A patch of exposed nonpolar side chains, bordered by an acidic loop and an arginine, poses a chemical problem: how do you cover the oily part without stranding the charges away from water? Here that patch belongs to the molybdopterin synthase sulfur carrier subunit from Agaricomycotina, and the binder is a helical miniprotein of 93 residues.

Target sequence: MKPITVLYFASIRTHLGIEQESFPAPSTLSKVKAEIVSRHPDDKTKSILEGCMWSVGDEMADEDEDGDKEIKGGVVVAVIPPVSGG

Starting binder: SMARRLAKLFRQLIERRKKQLKERRARVKAEFGEKGNPEEVARIDRLEAVNRFQEEVFRESNGSAEVNPAQIDALLEAGGGESKARLLEALAQ

In silico complex, binder last:
Amino acid sequence: MKPITVLYFASIRTHLGIEQESFPAPSTLSKVKAEIVSRHPDDKTKSILEGCMWSVGDEMADEDEDGDKEIKGGVVVAVIPPVSGG
Amino acid sequence: SMARRLAKLFRQLIERRKKQLKERRARVKAEFGEKGNPEEVARIDRLEAVNRFQEEVFRESNGSAEVNPAQIDALLEAGGGESKARLLEALAQ
């Protein structure tokens, strides 16, 4: 099964030093976020991720409303941190 | 294509940020009244200005219909103090 690809942008890309990462499919946004934290357990990663906006496929996602929805293999998830200072 | 999907995503991000900042401004007014919270209002103003700059650059770029991940990253990191012409040139690559 094709993996889920997470694309990192802005401060999270810079902090992790990687542009993307693959995750097992199927999954959910909540599980993907938890796995990112598991793989990168430093406090700064957690802090950045708590402020992020997320997209799943072609659409922006809401962690509260969409966190448990299925993400199939081959789907791209984007991690978009807030503007610095905000 | 991925590039077209990322362009759509960026447009959605810009609009969601506009909505969130409008709501944030309304909460400041509700909590603090007409005296407000000048420090928070200044932060909101700065964030709105950055969002407008990113939107303007994106709209004026040749890649507004399609963008790659590096172009999105460059847009997201643009803070408003950069030369717009230089940023547009970089995005045209």

All structures and outcomes here are computed rather than measured, so read every effect on binding as a prediction. Substitutions are always in the binder, and each variant is built from and compared with the running best, initially the starting design.

## Variant 1: positions 20 and 47

Binder Gln20, on helix 1, grazes target Met53, while binder Leu47, on helix 2, rests against target Val83 and Gly86. Is arginine in place of Gln20, together with glutamine in place of Leu47, likely to strengthen binding?

Prediction: No, it probably weakens it greatly. No reliable bound arrangement emerges. A polar amide may be a poor cover for the target's valine, but neither substitution is tested alone.

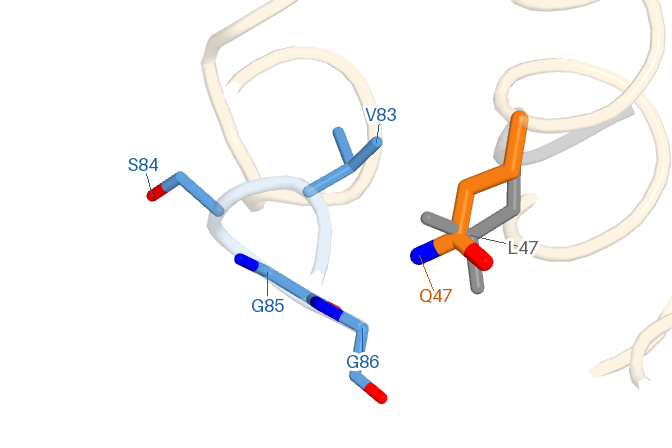
Glutamine in place of Leu47, overlaid on the earlier pose, with the old side chain gray, the new one orange and target Val83, Ser84, Gly85 and Gly86 blue. Throughout, dashed lines are the polar contacts of just the one model drawn; the text follows the consensus of the predictions, so the two can differ.

## Variant 2: position 40

Binder Glu40, on helix 2, has no lasting contact with the target. Would lysine in place of Glu40 hurt how this binder sticks?

Prediction: No, likely no real effect, and the substitution is not kept. Lysine finds no steady partner either, which may be why the charge reversal is tolerated. Binder Gln12 stops leaning on target Met60, at no evident cost.

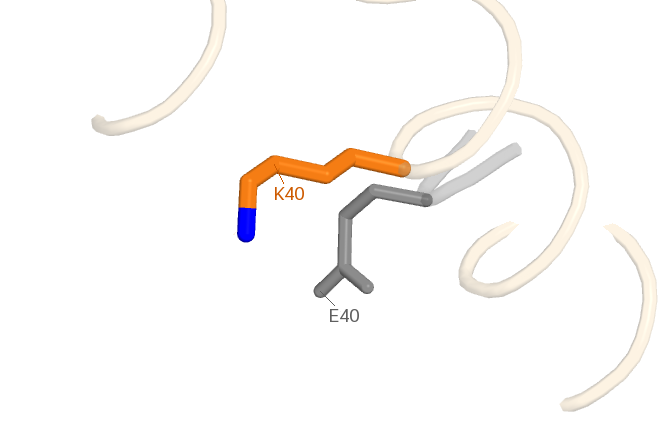
Lysine in place of Glu40, with no target residue near enough to draw.

## Variant 3: position 9

Binder Leu9, on helix 1, nestles among target Ser55, Met60 and Ile80. Does tyrosine in place of Leu9 reduce the binder's predicted affinity?

Prediction: Yes, it is expected to reduce it sharply. The binder can no longer be placed with confidence. A rigid ring tipped with a hydroxyl probably fits badly in this largely nonpolar space.

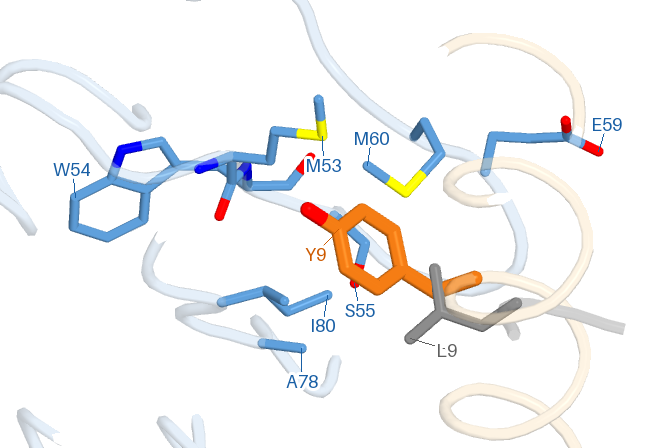
Tyrosine in place of Leu9, overlaid on the earlier pose near target Ser55, Met60 and Ile80.

## Variant 4: position 13

One helical turn along, binder Leu13 lies against target Met53 and Ile80. How would you characterise the impact of proline in place of Leu13 on the bound state?

Prediction: The modelled bound state is severely destabilised, and its geometry is uncertain. Proline lacks the backbone hydrogen that a helix uses for bonding, so it may distort helix 1 as well as remove leucine's packing.

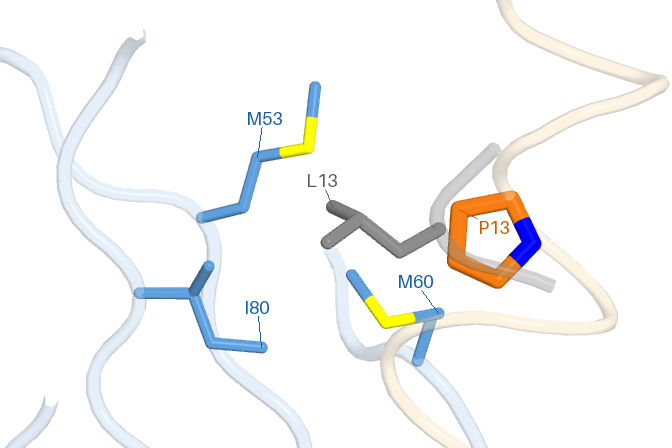
Proline in place of Leu13, overlaid on the earlier pose near target Met53, Met60 and Ile80.

## Variant 5: position 73

Binder Asp73, on helix 3, hydrogen-bonds to the backbone of target Ala10 and lies against target Arg13, forming a salt bridge. Where does tyrosine in place of Asp73 belong: stronger binder, weaker binder, or no change?

Prediction: A much weaker binder is expected, with no dependable placement on the target. A small carboxylate can satisfy a backbone amide and an arginine at once, a job that bulky, neutral tyrosine presumably cannot do.

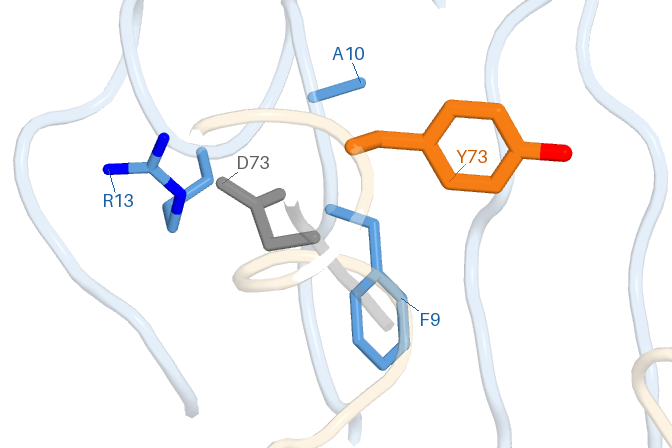
Tyrosine in place of Asp73, overlaid on the earlier pose near target Phe9, Ala10 and Arg13.

## Variant 6: position 13

Return to binder Leu13, which covers target Met53 and Ile80. Is alanine in place of Leu13 likely to strengthen binding?

Prediction: No, it probably weakens it. Alanine only brushes target Met53, Met60 and Ile80. Binder Arg17 now meets target Val83, but binder Leu9 leaves target Ser55 and Met60, and binder Gln12 loses its hydrogen bond to that methionine's backbone. Since alanine suits a helix, the missing nonpolar bulk is the likely cause.

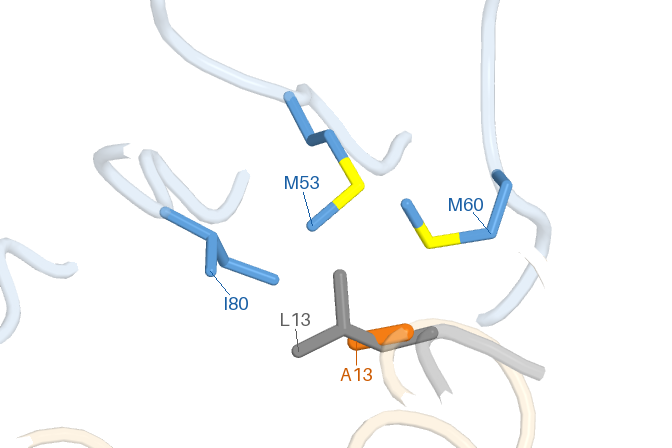
Alanine in place of Leu13, beside target Met53, Met60 and Ile80.

## Variant 7: position 17

Binder Arg17, on helix 1, skims target Met53, Pro81 and Val83. Would tyrosine in place of Arg17 hurt how this binder sticks?

Prediction: Yes, it is predicted to hurt badly, and no convincing complex results. Arginine's faint contacts do not explain so large a loss.

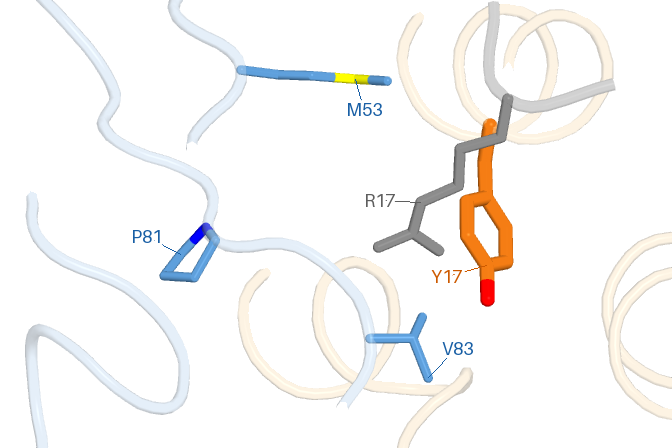
Tyrosine in place of Arg17, overlaid on the earlier pose near target Met53, Pro81 and Val83.

## Variant 8: position 76

Binder Leu76, on helix 3, presses against target Phe9 and Ile80. Does isoleucine in place of Leu76 reduce the expected affinity?

Prediction: Yes, the computed affinity falls. Isoleucine keeps both partners, but binder Leu9 and Gln12 lose their packing against target Met60, and binder Leu47 leaves target Val83. Branching next to the backbone may change how the whole binder sits.

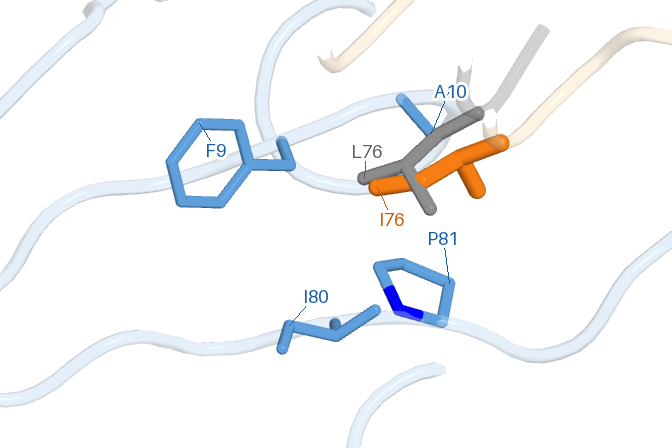
Isoleucine in place of Leu76, beside target Phe9, Ala10, Ile80 and Pro81.

## Variant 9: positions 2 and 16

On helix 1, binder Met2 just reaches target Val76, and binder Arg16 lies across target Met53 and Met60. How is the bound state affected by leucine in place of Met2 plus valine in place of Arg16?

Prediction: The modelled bound state is essentially unaltered, and the pair is not kept. Leucine grazes target Leu7 and valine touches both target methionines, although binder Gln12 no longer rests on target Met60. Position 16 may mainly supply nonpolar surface, which either side chain offers.

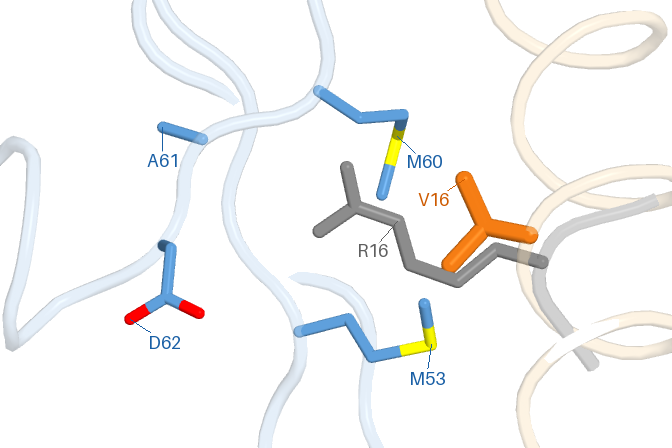
Valine in place of Arg16, beside target Met53, Met60, Ala61 and Asp62.

## Variant 10: positions 9 and 13

Between them, binder Leu9 and Leu13 cover target Met53, Ser55, Met60 and Ile80. Which bin takes arginine in place of Leu9 with alanine in place of Leu13: stronger binder, weaker binder, or no change?

Prediction: A far weaker binder is predicted, without a trustworthy bound structure. The alanine alone does less harm, so arginine probably adds to the damage, perhaps by forcing a charge among nonpolar groups.

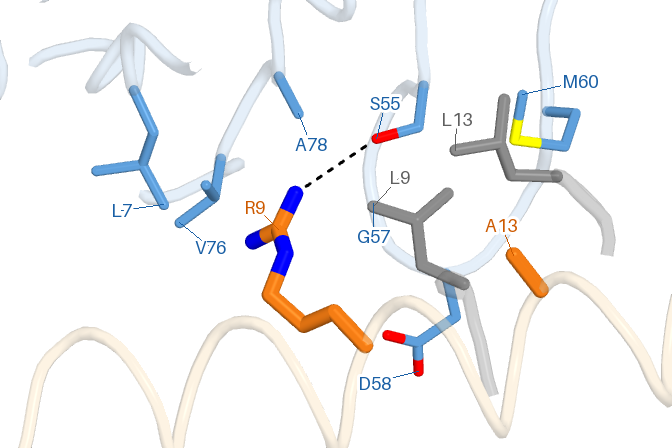
Arginine in place of Leu9 and alanine in place of Leu13, with target Leu7, Ser55, Asp58 and Met60.

## Variant 11: position 76

Binder Leu76 spans target Phe9 and Ile80. Is valine in place of Leu76 likely to strengthen binding?

Prediction: No, it probably weakens it severely, leaving the binder's position unresolved. Valine branches as isoleucine does but is shorter, so it may add poor reach to an awkward shape.

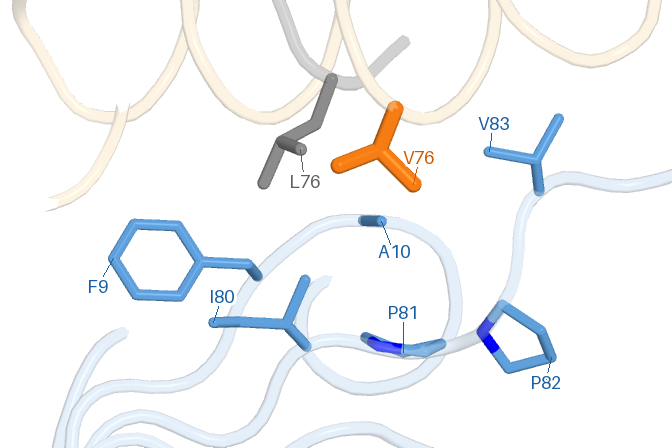
Valine in place of Leu76, with target Phe9, Ile80 and Pro81.

## Variant 12: position 76

The same leucine, against target Phe9 and Ile80, changes again. Would glutamine in place of Leu76 hurt how this binder sticks?

Prediction: Yes, it is predicted to hurt greatly, and no well-defined complex appears. Glutamine has the length, but burying its amide against hydrocarbon probably costs hydrogen bonds to water that nothing replaces.

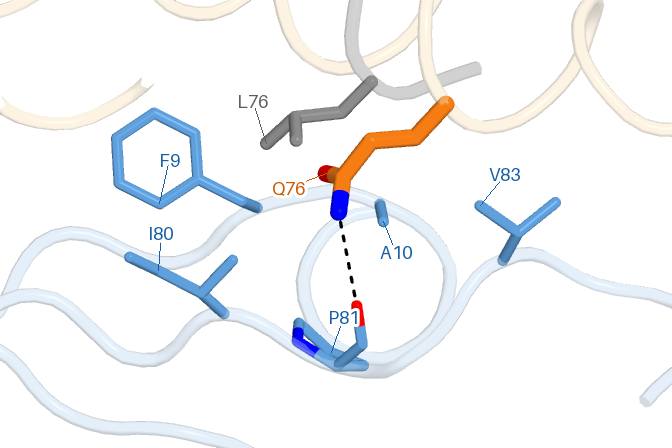
Glutamine in place of Leu76, with target Phe9, Ala10 and Ile80.

## Variant 13: position 8

Binder Lys8, on helix 1, forms a salt bridge with target Glu59. Does glycine in place of Lys8 reduce the predicted affinity?

Prediction: No, it is expected to raise it, and this variant becomes the running best. Glycine makes no steady contact, and binder Leu9 slips off target Ile80. These losses do not explain the gain, particularly as glycine usually destabilises helices.

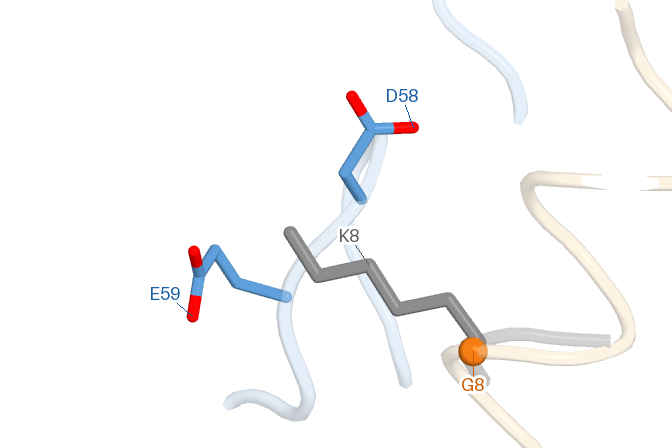
Glycine in place of Lys8, near target Asp58 and Glu59.

## Variant 14: position 9

In the running best, binder Leu9 touches target Ser55 and Met60. How would you characterise the impact of methionine in place of Leu9 on the bound state?

Prediction: The modelled bound state is stabilised, and methionine joins Gly8 in the running best. It contacts target Met60 and Ile80, suggesting that a flexible, unbranched chain fits this space better. Binder Gln12 also settles against target Glu59, while binder Met2 leaves target Val76 and binder Arg5 loses its salt bridge to target Asp58.

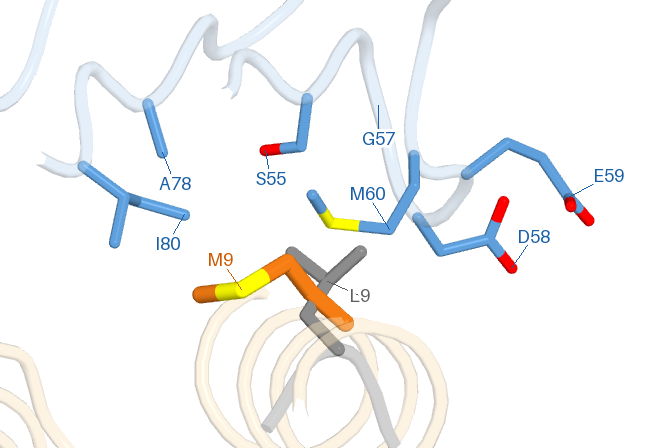
Methionine in place of Leu9, beside target Ser55, Met60 and Ile80.

## Variant 15: positions 9 and 76

Binder Met9 meets target Met60 and Ile80, and binder Leu76 meets target Phe9 and Ile80. How would you sort leucine in place of Met9 plus isoleucine in place of Leu76: stronger binder, weaker binder, or no change?

Prediction: A much weaker binder is expected, with no secure fit to the target. Each new residue is the less favored option in an earlier comparison, and both positions border target Ile80, so their penalties may combine.

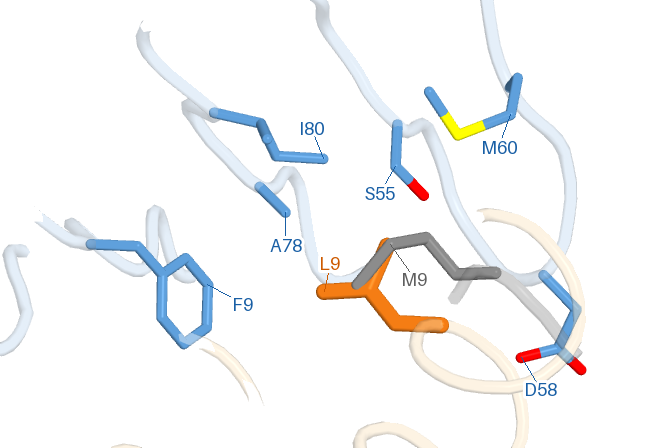
Leucine in place of Met9, with target Phe9, Ser55, Met60 and Ile80.

## Variant 16: position 69

Binder Pro69, on helix 3, sits against target Phe9. Is arginine in place of Pro69 likely to strengthen binding?

Prediction: No, it probably weakens it. Arginine lies against target Phe9 and Glu19 and hydrogen-bonds to the backbones of target Tyr8 and Glu19. It also brings a positive charge close to target Arg13, and that repulsion may outweigh the added bonds.

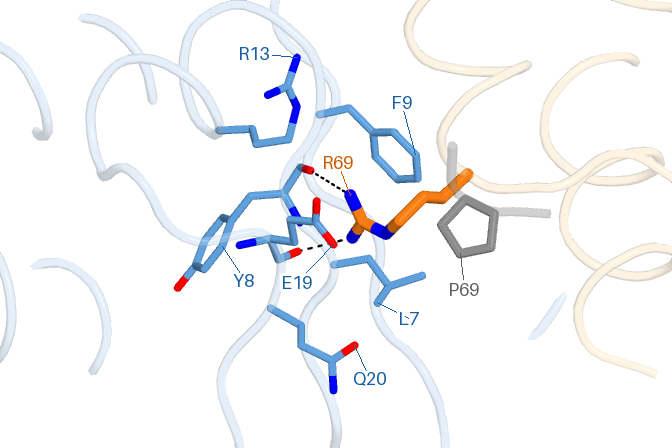
Arginine in place of Pro69, beside target Tyr8, Phe9, Arg13 and Glu19.

## Variant 17: positions 6 and 43

Binder Leu6, on helix 1, leans on target Leu7, and binder Arg43, on helix 2, lightly touches target Gly85. Would isoleucine in place of both Leu6 and Arg43 hurt how this binder sticks?

Prediction: Yes, a large loss is predicted, and the binding mode becomes uncertain. Isoleucine suits helices less well than either original residue, which may matter, but the two effects cannot be separated.

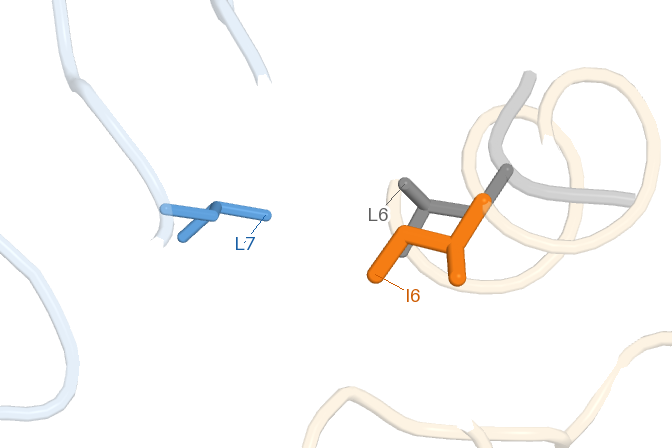
Isoleucine in place of Leu6, with target Leu7.

## Variant 18: positions 8 and 71

Binder Gly8 scarcely reaches target Asp58, and binder Gln71, on helix 3, has no consistent target contact. Does lysine in place of Gly8, with leucine in place of Gln71, reduce the expected affinity?

Prediction: No, the computed affinity rises, and both substitutions enter the running best. Lysine rests on target Asp58 and forms salt bridges with it and target Glu59, while leucine finds no steady partner. Binder Gln12 loses its hydrogen bond to the backbone of target Asp58, and binder Pro69 leaves target Phe9.

The charge pairing may help, or leucine may steady helix 3. Neither can take the credit alone, especially since removing this lysine is favorable in variant 13.

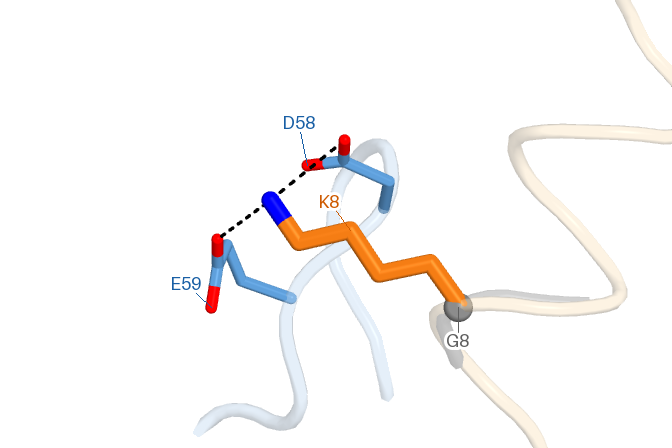
Lysine in place of Gly8, beside target Asp58 and Glu59.

## Variant 19: position 9

Binder Met9 still lies against target Met60 and Ile80. What does leucine in place of Met9 do to the bound state now?

Prediction: The modelled bound state is strongly destabilised, so methionine stays. Leucine touches the same partners, but binder Lys8 loses its packing and salt bridge with target Asp58, which pairs with binder Arg5 instead. Leucine may seat helix 1 differently, though these shifts hardly explain the size of the loss.

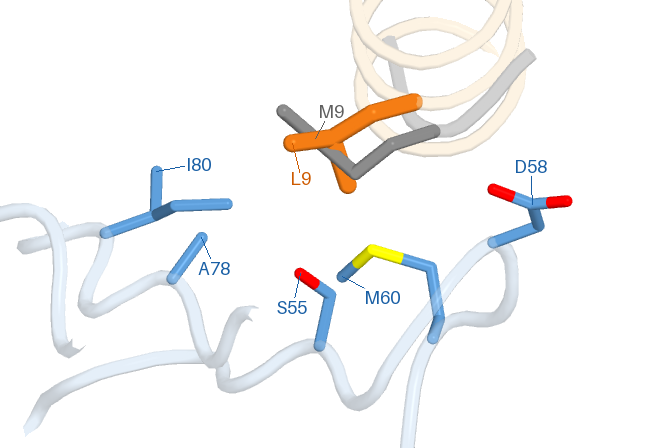
Leucine in place of Met9, beside target Asp58, Met60 and Ile80.

## What this target wants

The best design overall is variant 18, predicted to bind far better than the start. With Lys8 restored, it differs only by methionine in place of Leu9 and leucine in place of Gln71.

Final binder: SMARRLAKMFRQLIERRKKQLKERRARVKAEFGEKGNPEEVARIDRLEAVNRFQEEVFRESNGSAEVNPALIDALLEAGGGESKARLLEALAQ

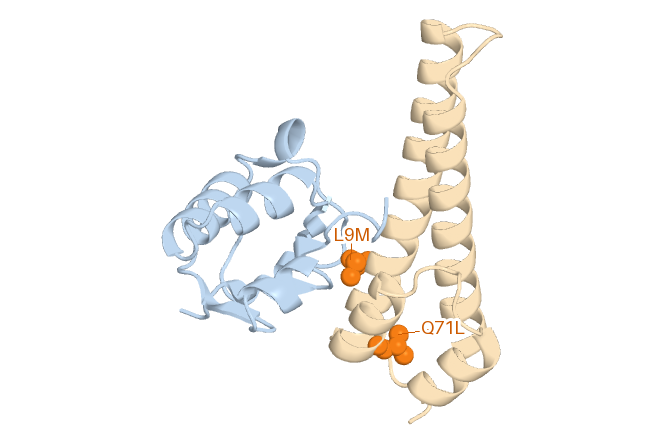
The final complex, with the target pale blue, the binder pale orange and the side chains that differ from the start as orange spheres.

The predictions favor a closely fitted nonpolar centre, with binder Met9, Leu13 and Leu76 gathered around target Ile80 and covering target Phe9, Met53 and Met60. Shape appears to matter alongside oiliness: methionine outperforms leucine at position 9, and leucine outperforms isoleucine at 76. Binder Ile72 adds cover for target Phe9, and binder Leu47 and Val50 cover target Val83, although none of these is tested alone.

At the rim, the predictions favor keeping the small, acidic binder Asp73, which engages target Arg13 and the backbone of target Ala10, with binder Glu77 sharing the arginine. Along the target's acidic loop, binder Gln12 and Arg16 supply hydrogen bonds and binder Lys8 supplies salt bridges, but positions 8 and 16 appear more tolerant of change.

The predictions argue against tyrosine or a positive charge at binder position 9, proline or alanine at 13, and shorter, polar or beta-branched residues at 76. They also disfavor tyrosine at 17 or 73, and arginine at 69, where it approaches the target's own positive charge.